# Changing a minibinder against a Nitrospirota universal stress protein

The target is a universal stress protein from Nitrospirota.

Target sequence: MAETCPITGLKNILVATDGSVCSEKALSEAINLSKSCNTKLYVMSVVEVNEEYEALAPLVVEKADEEARMFLDAAQKCAEREKVSCSTIVHRGEDPAHFIVEEAEKLKVDMIVMGKHGRTKALRKLFVGSVTAKVISHAHCKVLIVPS

Starting binder sequence: GYSKKERLEKFLKIAINVPVKFFVEFLILYLGSKEEIKKGYREYIKNMSKKLSKEELIDVVDELIEIFEEYGFEEIVKDLKKIRKKIKSQ

The predicted pose of the binder on its target:
Amino acid sequence: MAETCPITGLKNILVATDGSVCSEKALSEAINLSKSCNTKLYVMSVVEVNEEYEALAPLVVEKADEEARMFLDAAQKCAEREKVSCSTIVHRGEDPAHFIVEEAEKLKVDMIVMGKHGRTKALRKLFVGSVTAKVISHAHCKVLIVPS
Amino acid sequence: GYSKKERLEKFLKIAINVPVKFFVEFLILYLGSKEEIKKGYREYIKNMSKKLSKEELIDVVDELIEIFEEYGFEEIVKDLKKIRKKIKSQ
Repeated sequence: MAETCPITGLKNILVATDGSVCSEKALSEAINLSKSCNTKLYVMSVVEVNEEYEALAPLVVEKADEEARMFLDAAQKCAEREKVSCSTIVHRGEDPAHFIVEEAEKLKVDMIVMGKHGRTKALRKLFVGSVTAKVISHAHCKVLIVPS
Repeated sequence: GYSKKERLEKFLKIAINVPVKFFVEFLILYLGSKEEIKKGYREYIKNMSKKLSKEELIDVVDELIEIFEEYGFEEIVKDLKKIRKKIKSQ
């Protein structure tokens, strides 16, 4: 029953994620859906930086880049274990939502998968994270929000 | 370039816009010693207390504890837990 797809016309999925392992709910849902629908999966991370703190602490930015690449490598291995075709994308910049929407348009994805909140625990009780809200507002494709 | 003190001062001016994890990485990579790291996060917490609600400040300190625990800085975690208790009692 892994071949039964509940959504017609689903060919490309982009999951935007801010870290962690195979057990992250947004990534796991994207992999499961991609497996059921036999889609191409793109896993994307944005290293949020600005010129000011990159100038003050370039080693921190380099470490963040390395961590993002390691995370995406692990996500790709998770997808491979489920026999899901997966490509990874990393961007660096100030506005994660912009990069997510732009990549979704560039890759002609049918669905963006992401979490309800980003990394900041202090705002976890609120409605949706600011990145997620911006993606919902600007995306031209389906957006699947996965609660933590 | 900048002295450690100058770099910390400049970082603290933008700290509200920087994820807590990046600040911890800054402390470890640019200050290095336990005493300088302690001075750094104590100044950060003081700065943030002027800008955040009590609940928000406790969440920031909790995040500091989690990150330093992950890195195995046991003494720093104990110090941060004392700071958290003091904030909660205010």

All structures here are computed, as is every verdict on whether a change strengthens, weakens or maintains binding; nothing is measured.

1. The starting binder is the first working design, and this mutant changes its Ile14 to Tyr, Lys21 to Arg and Phe26 to Leu. Ile14 lies against target Glu52 and Tyr53, Lys21 forms a salt bridge with target Glu67, and Phe26 grazes target Ala57 and Val60. When these changes are introduced, predicted binding declines sharply, and they are dropped. No reliable bound structure emerges. Tyrosine may be too bulky at position 14, but any of the changes could be responsible.

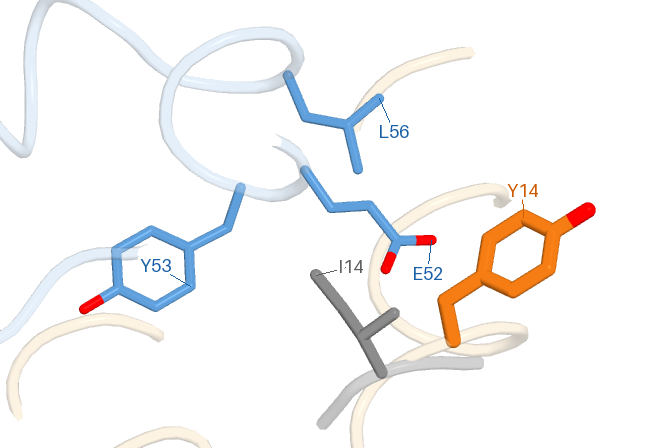
Ile14 to Tyr, laid onto the earlier pose, with the old side chain gray, the new one orange and target Glu52, Tyr53 and Leu56 blue. These views use one predicted model apiece and draw its polar contacts as dashes; the text follows the consensus of the predictions, so the two can differ.

2. Binder Lys10 changes to Ala, Glu25 to Lys and Phe26 to Val. Lys10 rests on target Leu56, Glu25 touches target Val60 and pairs with Lys63, and Phe26 is at the edge of contact. As long as these changes are included, the binder is expected to fall far short of the working design. Its placement is uncertain. Reversing the charge beside target Lys63 could turn attraction into repulsion, although the two smaller side chains may also cost packing.

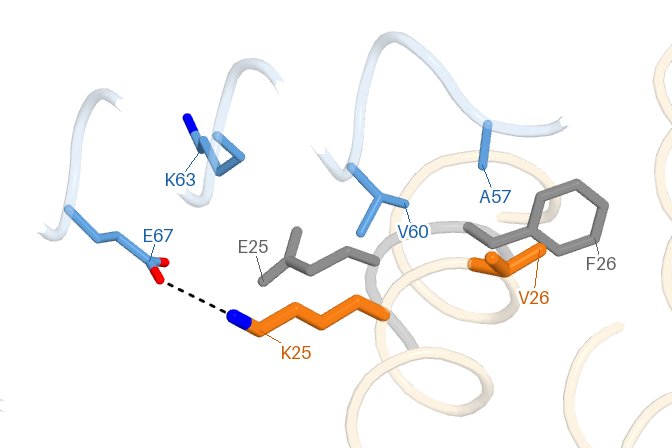
Glu25 to Lys and Phe26 to Val, with target Ala57, Val60, Lys63 and Glu67.

3. Glu25 alone changes to Asp. This residue in the binder's second helix meets target Val60 and Lys63 but also lies near the like-charged Glu67. In terms of predicted binding, the change makes the binder superior, and it enters the working design. Asp25 keeps the same partners, including the salt bridge. Binder Arg7 and Phe11 now pack against target Leu56, while binder Lys21 approaches target Lys63. The shorter acid may let the helices settle better, though its own contacts do not explain the gain.

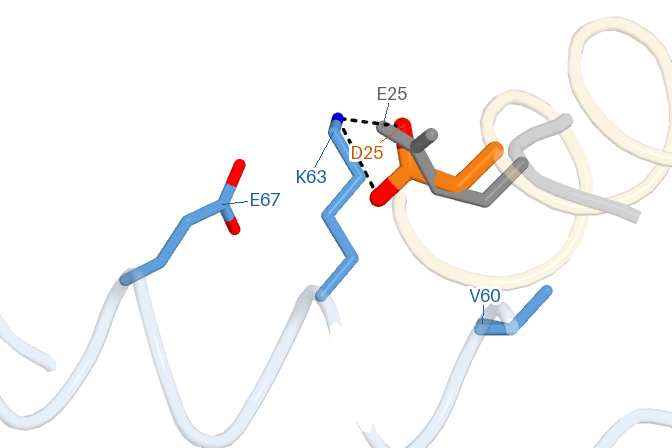
Glu25 to Asp, with target Val60, Lys63 and Glu67.

4. Met48, in the binder's third helix and without a lasting target contact, changes to Leu. When this change is introduced, modelled binding holds steady, and the working design stays as it is. Leu48 also stays clear of the target, so the exchange of similar hydrophobic residues probably goes unfelt.

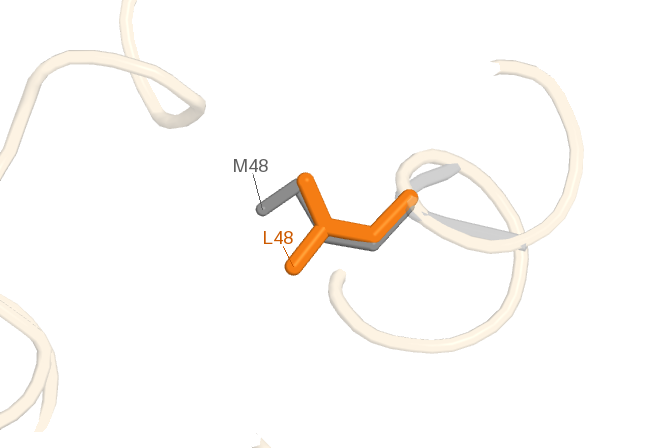
Met48 to Leu, with the old binder laid onto the new pose and no target residue close enough to draw.

5. Binder Phe11 changes to Leu, Pro19 to Tyr and Tyr30 to Asn. Phe11 covers target Tyr53 and Leu56, and Pro19 brushes target Thr120. Tyr30 lies over target Ala57, Leu59 and Val60 and hydrogen bonds to the Leu59 backbone. With these changes included, the binder is predicted to underperform the working design badly. No dependable pose is found. Removing both aromatic rings from a hydrophobic surface is a plausible cause, as is disturbing the loop at Pro19.

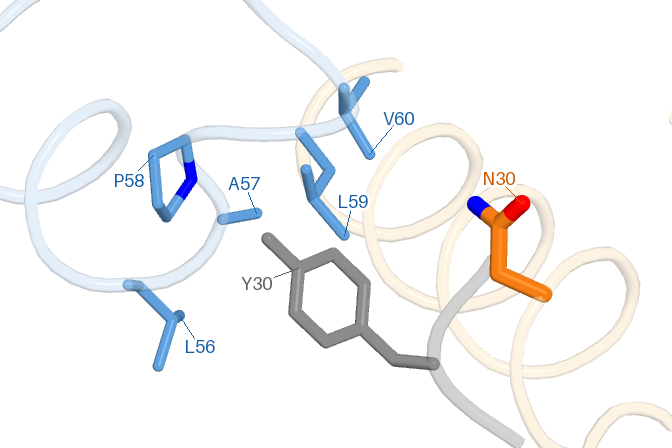
Tyr30 to Asn, laid onto the earlier pose, with target Leu56, Ala57, Pro58, Leu59 and Val60.

6. Glu35, another third-helix residue of the binder with no regular target partner, changes to Lys. In terms of predicted binding, this mutant is on par with the working design, and it is not adopted. Lys35 finds no partner either, suggesting that charge matters little here.

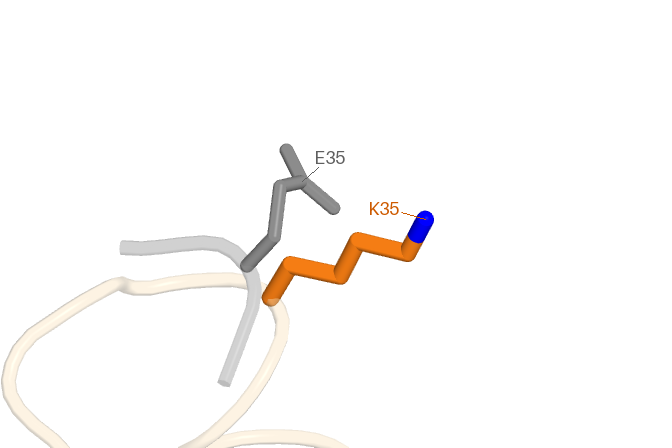
Glu35 to Lys, with no target residue near enough to show.

7. Binder Arg7 changes to Phe, Pro19 to Asn and Asp59 to Glu. Arg7 packs against target Leu56 and hydrogen bonds to its backbone, while Pro19 and Asp59 only skim target Thr120 and Leu123, respectively. When these changes are introduced, computed binding declines, and they are discarded. Phe7 keeps the packing without the hydrogen bond, Asn19 remains marginal, and Glu59 reaches target Ala122. The lost bond or a loop loosened by removing proline might contribute, but the effects cannot be separated.

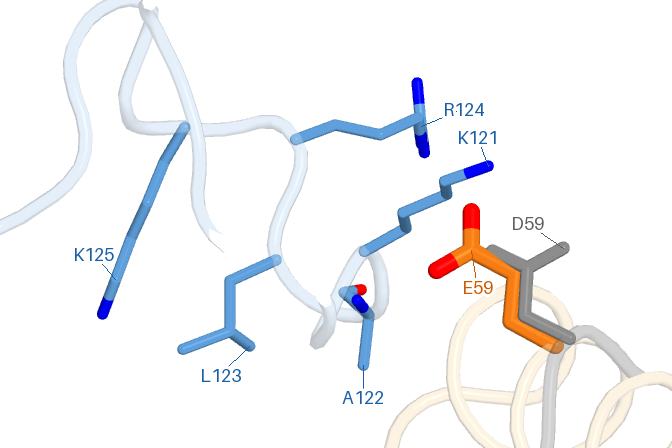
Asp59 to Glu, with target Lys121, Ala122, Leu123, Arg124 and Lys125.

8. Binder Lys10, resting on target Leu56, changes to Tyr, and Leu29, spanning target Leu59, Val60 and Lys63, changes to Glu. As long as both are included, the binder is expected to underperform the working design. Tyr10 still meets target Leu56, but Glu29 retains only target Val60 and makes no salt bridge. A charged group probably suits this greasy patch less well than leucine, though Tyr10 may share the blame.

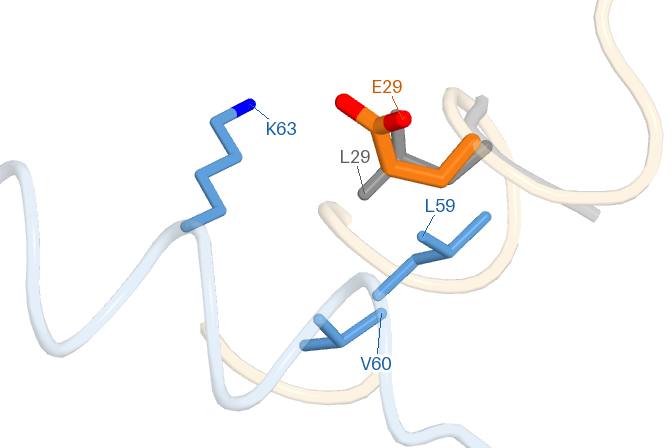
Leu29 to Glu, with target Leu59, Val60 and Lys63.

9. Binder Leu29 changes to Tyr and Tyr30 to Phe. Together the original residues cover target Ala57, Leu59, Val60 and Lys63. In terms of predicted binding, the pair makes the binder far inferior to the working design. The complex cannot be modelled with confidence. A ring at position 29 may crowd the interface, and Phe30 lacks the hydroxyl for bonding to the backbone of target Leu59.

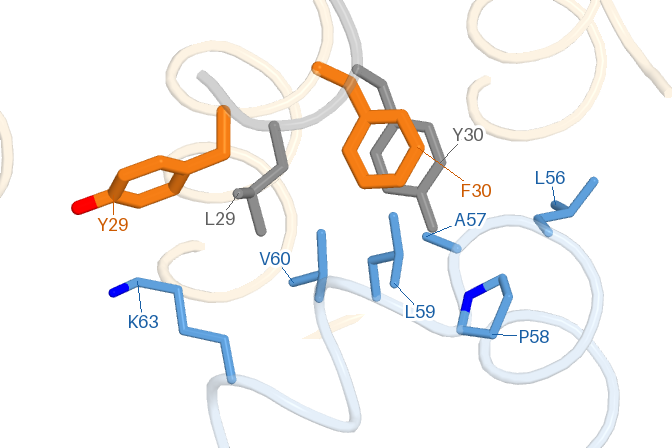
Tyr30 to Phe and Leu29 to Tyr, with target Leu56, Ala57, Pro58, Leu59, Val60 and Lys63.

10. Binder Pro19, lightly touching target Thr120, changes to Phe, and Lys21, paired with target Glu67 but close to Lys63, changes to Leu. When these changes are introduced, predicted binding drops steeply, and they are set aside. There is no trustworthy pose to inspect. Leucine cannot form the salt bridge, and phenylalanine may reshape the loop; either could matter.

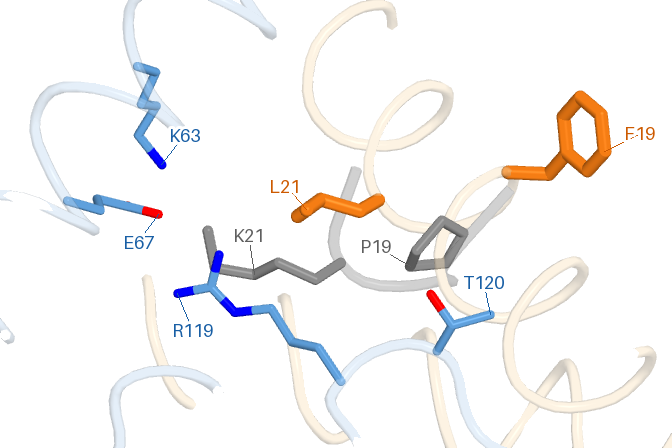
Lys21 to Leu and Pro19 to Phe, laid onto the earlier pose, with target Lys63, Glu67, Arg119 and Thr120.

11. In the binder's fourth helix, Glu56 changes to Tyr and Tyr71 to Asn. Glu56 grazes target Leu123, and Tyr71 hydrogen bonds to target Lys63. With both included, the binder is expected to track the working design closely, and neither is kept. Tyr56 leans on target Lys125, while Asn71 loses contact. The gain and loss may cancel, or both may be minor.

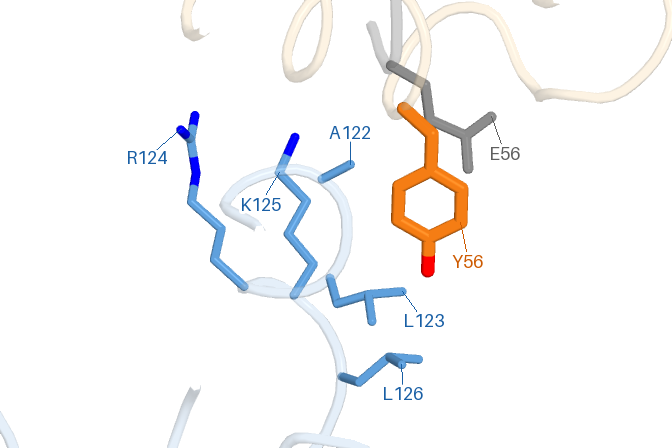
Glu56 to Tyr, with target Ala122, Leu123, Arg124, Lys125 and Leu126.

12. Binder Arg7 changes to Ile, Phe26 to Tyr and Tyr30 to Phe. Arg7 and Tyr30 hydrogen bond to the target backbone at Leu56 and Leu59, and Phe26 skims target Ala57 and Val60. In terms of modelled binding, this mutant is greatly inferior to the working design. Both hydrogen bonds vanish: Ile7 hardly reaches target Leu56, and Phe30 keeps only its packing on target Leu59 and Val60. Tyr26 stays peripheral, and binder Tyr2 and Asp25 also lose packing. A weakened hold along this stretch of the target is the likely reason.

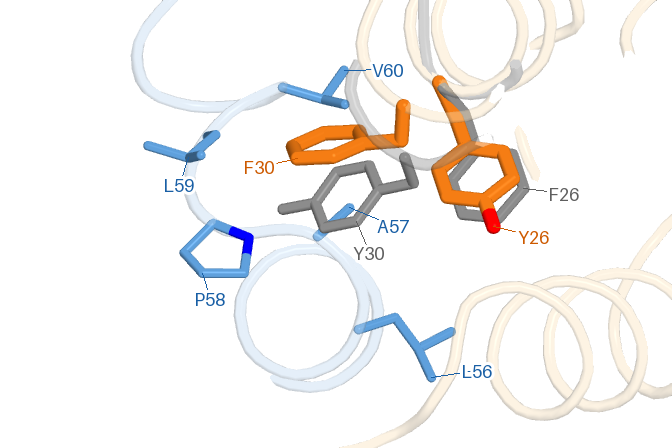
Tyr30 to Phe and Phe26 to Tyr, with target Leu56, Ala57, Pro58, Leu59 and Val60.

13. Binder Arg7, which packs against and hydrogen bonds to target Leu56, changes to Tyr. When this change is introduced, predicted binding holds steady, and the working design keeps arginine. Tyr7 preserves the packing but not the bond. That bond therefore seems dispensable, making it a weak explanation for the losses in mutants 7 and 12.

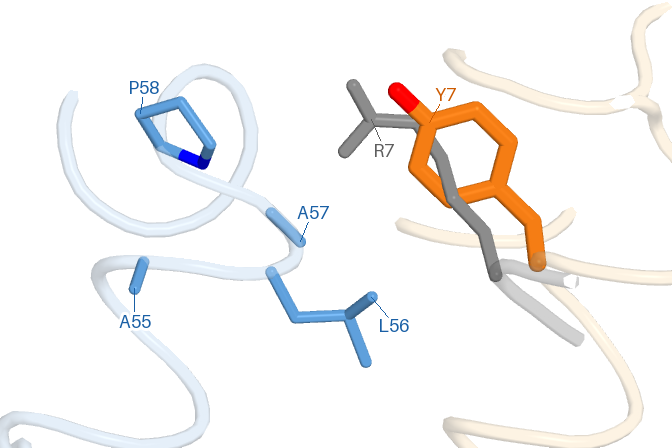
Arg7 to Tyr, with target Ala55, Leu56, Ala57 and Pro58.

14. Binder Tyr2 changes to Leu, Val18 to Ile and Phe26 to Met. Tyr2 touches target Leu56, Val18 touches target Tyr53, and Phe26 brushes target Ala57 and Val60. As long as these changes are included, the binder is predicted to roughly match the working design, which stays in place. Leu2, Ile18 and the unchanged Arg7 lose their contacts. Flexible Met26 settles against target Tyr53, Ala57 and Val60, while binder Ile16 and Val20 reach target Leu126 and Leu123, perhaps offsetting those losses.

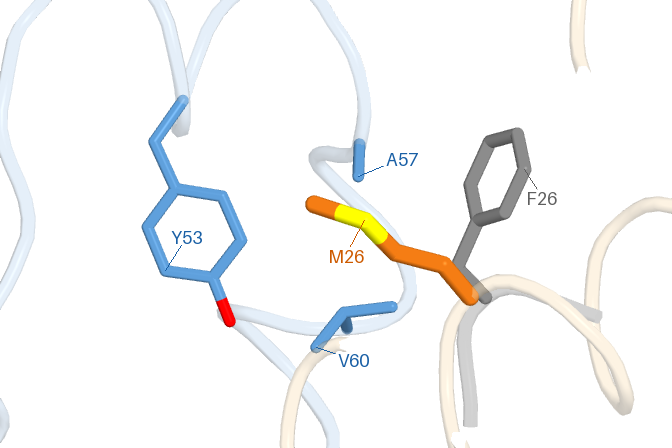
Phe26 to Met, with target Tyr53, Ala57 and Val60.

15. Binder Ile16 changes to Pro, Phe22 to Asn and Met48 to Leu. Ile16 grazes target Leu123, Phe22 packs against target Tyr53, Val60 and Ala64, and Met48 has no stable contact. In terms of predicted binding, this mutant is superior and becomes the working design. Asn22 hydrogen bonds to target Tyr53 and still touches Val60, while Pro16 and Leu48 stay off the target. The new bond or a stiffer loop may help. Met48 to Leu was neutral alone, which points toward the other two changes without distinguishing them.

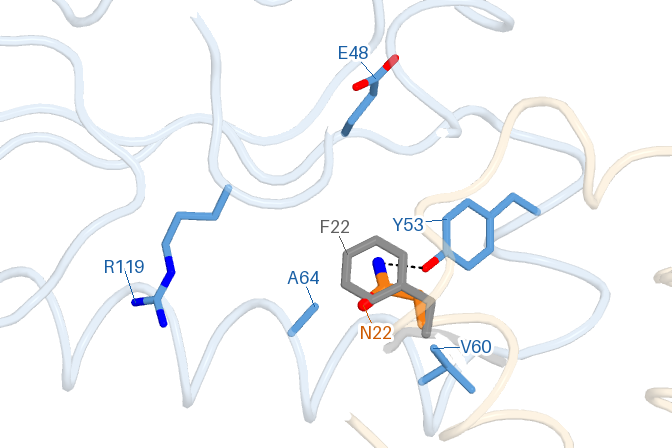
Phe22 to Asn, with target Glu48, Tyr53, Val60, Ala64 and Arg119.

16. Binder Tyr30 changes to Val and Glu56 to Gln. Tyr30 covers target Ala57, Leu59 and Val60 and bonds to the Leu59 backbone, whereas Glu56 now just brushes target Lys125. When these changes are introduced, computed binding declines, and both are left behind. Val30 reaches only target Ala57, and Gln56 has no lasting contact. Valine is probably too short to replace the ring and its hydroxyl, although the lost charge may count too.

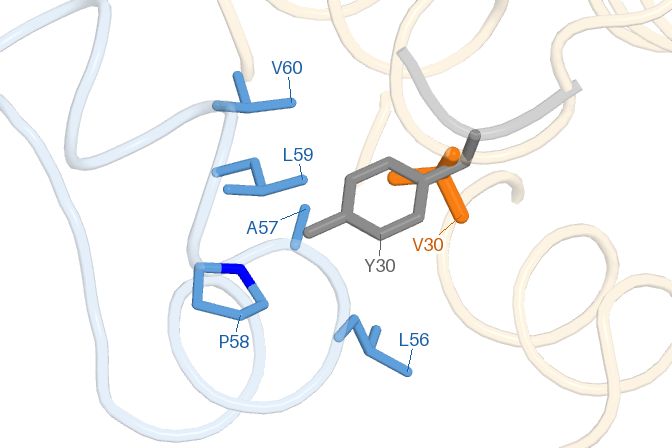
Tyr30 to Val, with target Leu56, Ala57, Pro58, Leu59 and Val60.

17. Asn17, a binder loop residue that skims target Glu48, changes to Tyr, and Ile67, in the fourth helix and out of contact, changes to Gly. With both included, the binder is expected to outbind the working design, and they are carried forward. Tyr17 packs against target Leu126 and Phe127, while Gly67 touches no target residue. Binder Val20 gains packing and a backbone hydrogen bond with target Thr120, and binder Leu48 meets target Leu123. The ring plausibly secures a second hydrophobic patch, though Gly67 could help by letting the helices shift.

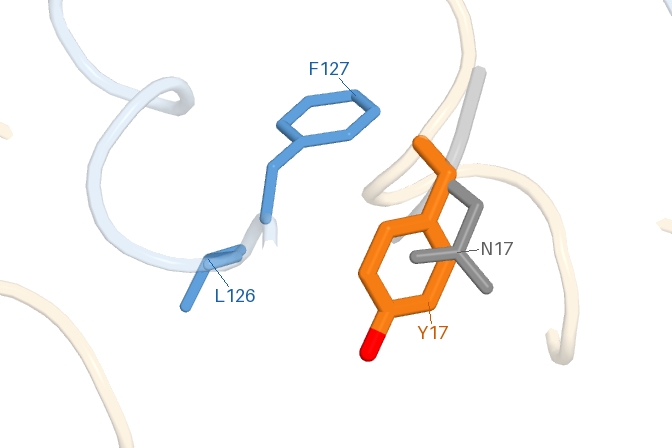
Asn17 to Tyr, with target Leu126 and Phe127.

18. Binder Glu56 alone changes to Gln. In the current working design, this glutamate lies against target Lys125 and forms a salt bridge with it. In terms of predicted binding, the change makes the binder far inferior, and it is rejected. Gln56 only grazes target Ala122 and Lys125, and the backbone hydrogen bonds from binder Val20 to target Thr120 and binder Lys51 to target Lys125 disappear. Since glutamine is similar in size, the charge probably holds this region in place. Mutant 11 may have tolerated tyrosine because the salt bridge had not yet formed.

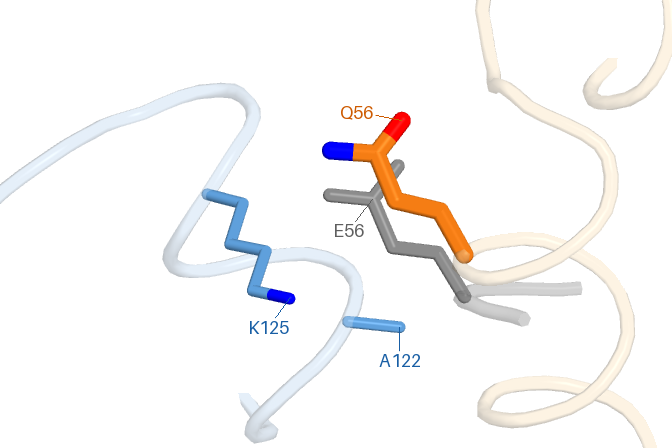
Glu56 to Gln, with target Ala122 and Lys125.

The best design overall is mutant 17, which has a confidently modelled interface and is predicted to bind far better than the start. It carries Ile16 to Pro, Asn17 to Tyr, Phe22 to Asn, Glu25 to Asp, Met48 to Leu and Ile67 to Gly.

Final binder sequence: GYSKKERLEKFLKIAPYVPVKNFVDFLILYLGSKEEIKKGYREYIKNLSKKLSKEELIDVVDELIEGFEEYGFEEIVKDLKKIRKKIKSQ

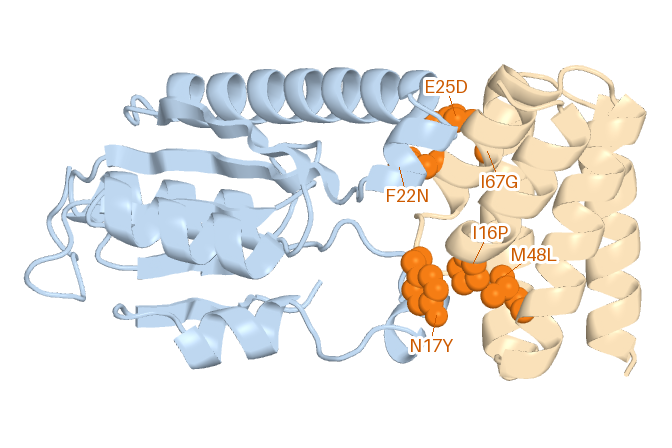
The final complex, with the target pale blue, the binder pale orange and side chains that differ from the start as orange spheres.

The predictions favor a binder that covers two target patches. On the first, from target Tyr53 to Glu67, they favor hydrophobic packing from binder Phe11, Ile14 and Leu29, together with Tyr30, which supplies both a ring and a backbone hydrogen bond. Binder position 25 does best with a short acid facing target Lys63, alongside Lys21 paired with target Glu67 and Asn22 bonded to target Tyr53. Position 7 accepts arginine or tyrosine.

On the second patch, from target Thr120 to Phe127, they favor an aromatic residue at binder position 17, hydrophobic residues around target Leu123, and an acid at binder position 56 facing target Lys125.

The clearest thing to avoid is neutralizing binder Glu56 once that patch is engaged. Replacing binder Pro19, Lys21, Leu29 or Tyr30, or making position 25 positive, also accompanies weaker predicted binding, although each was tried only together with other changes.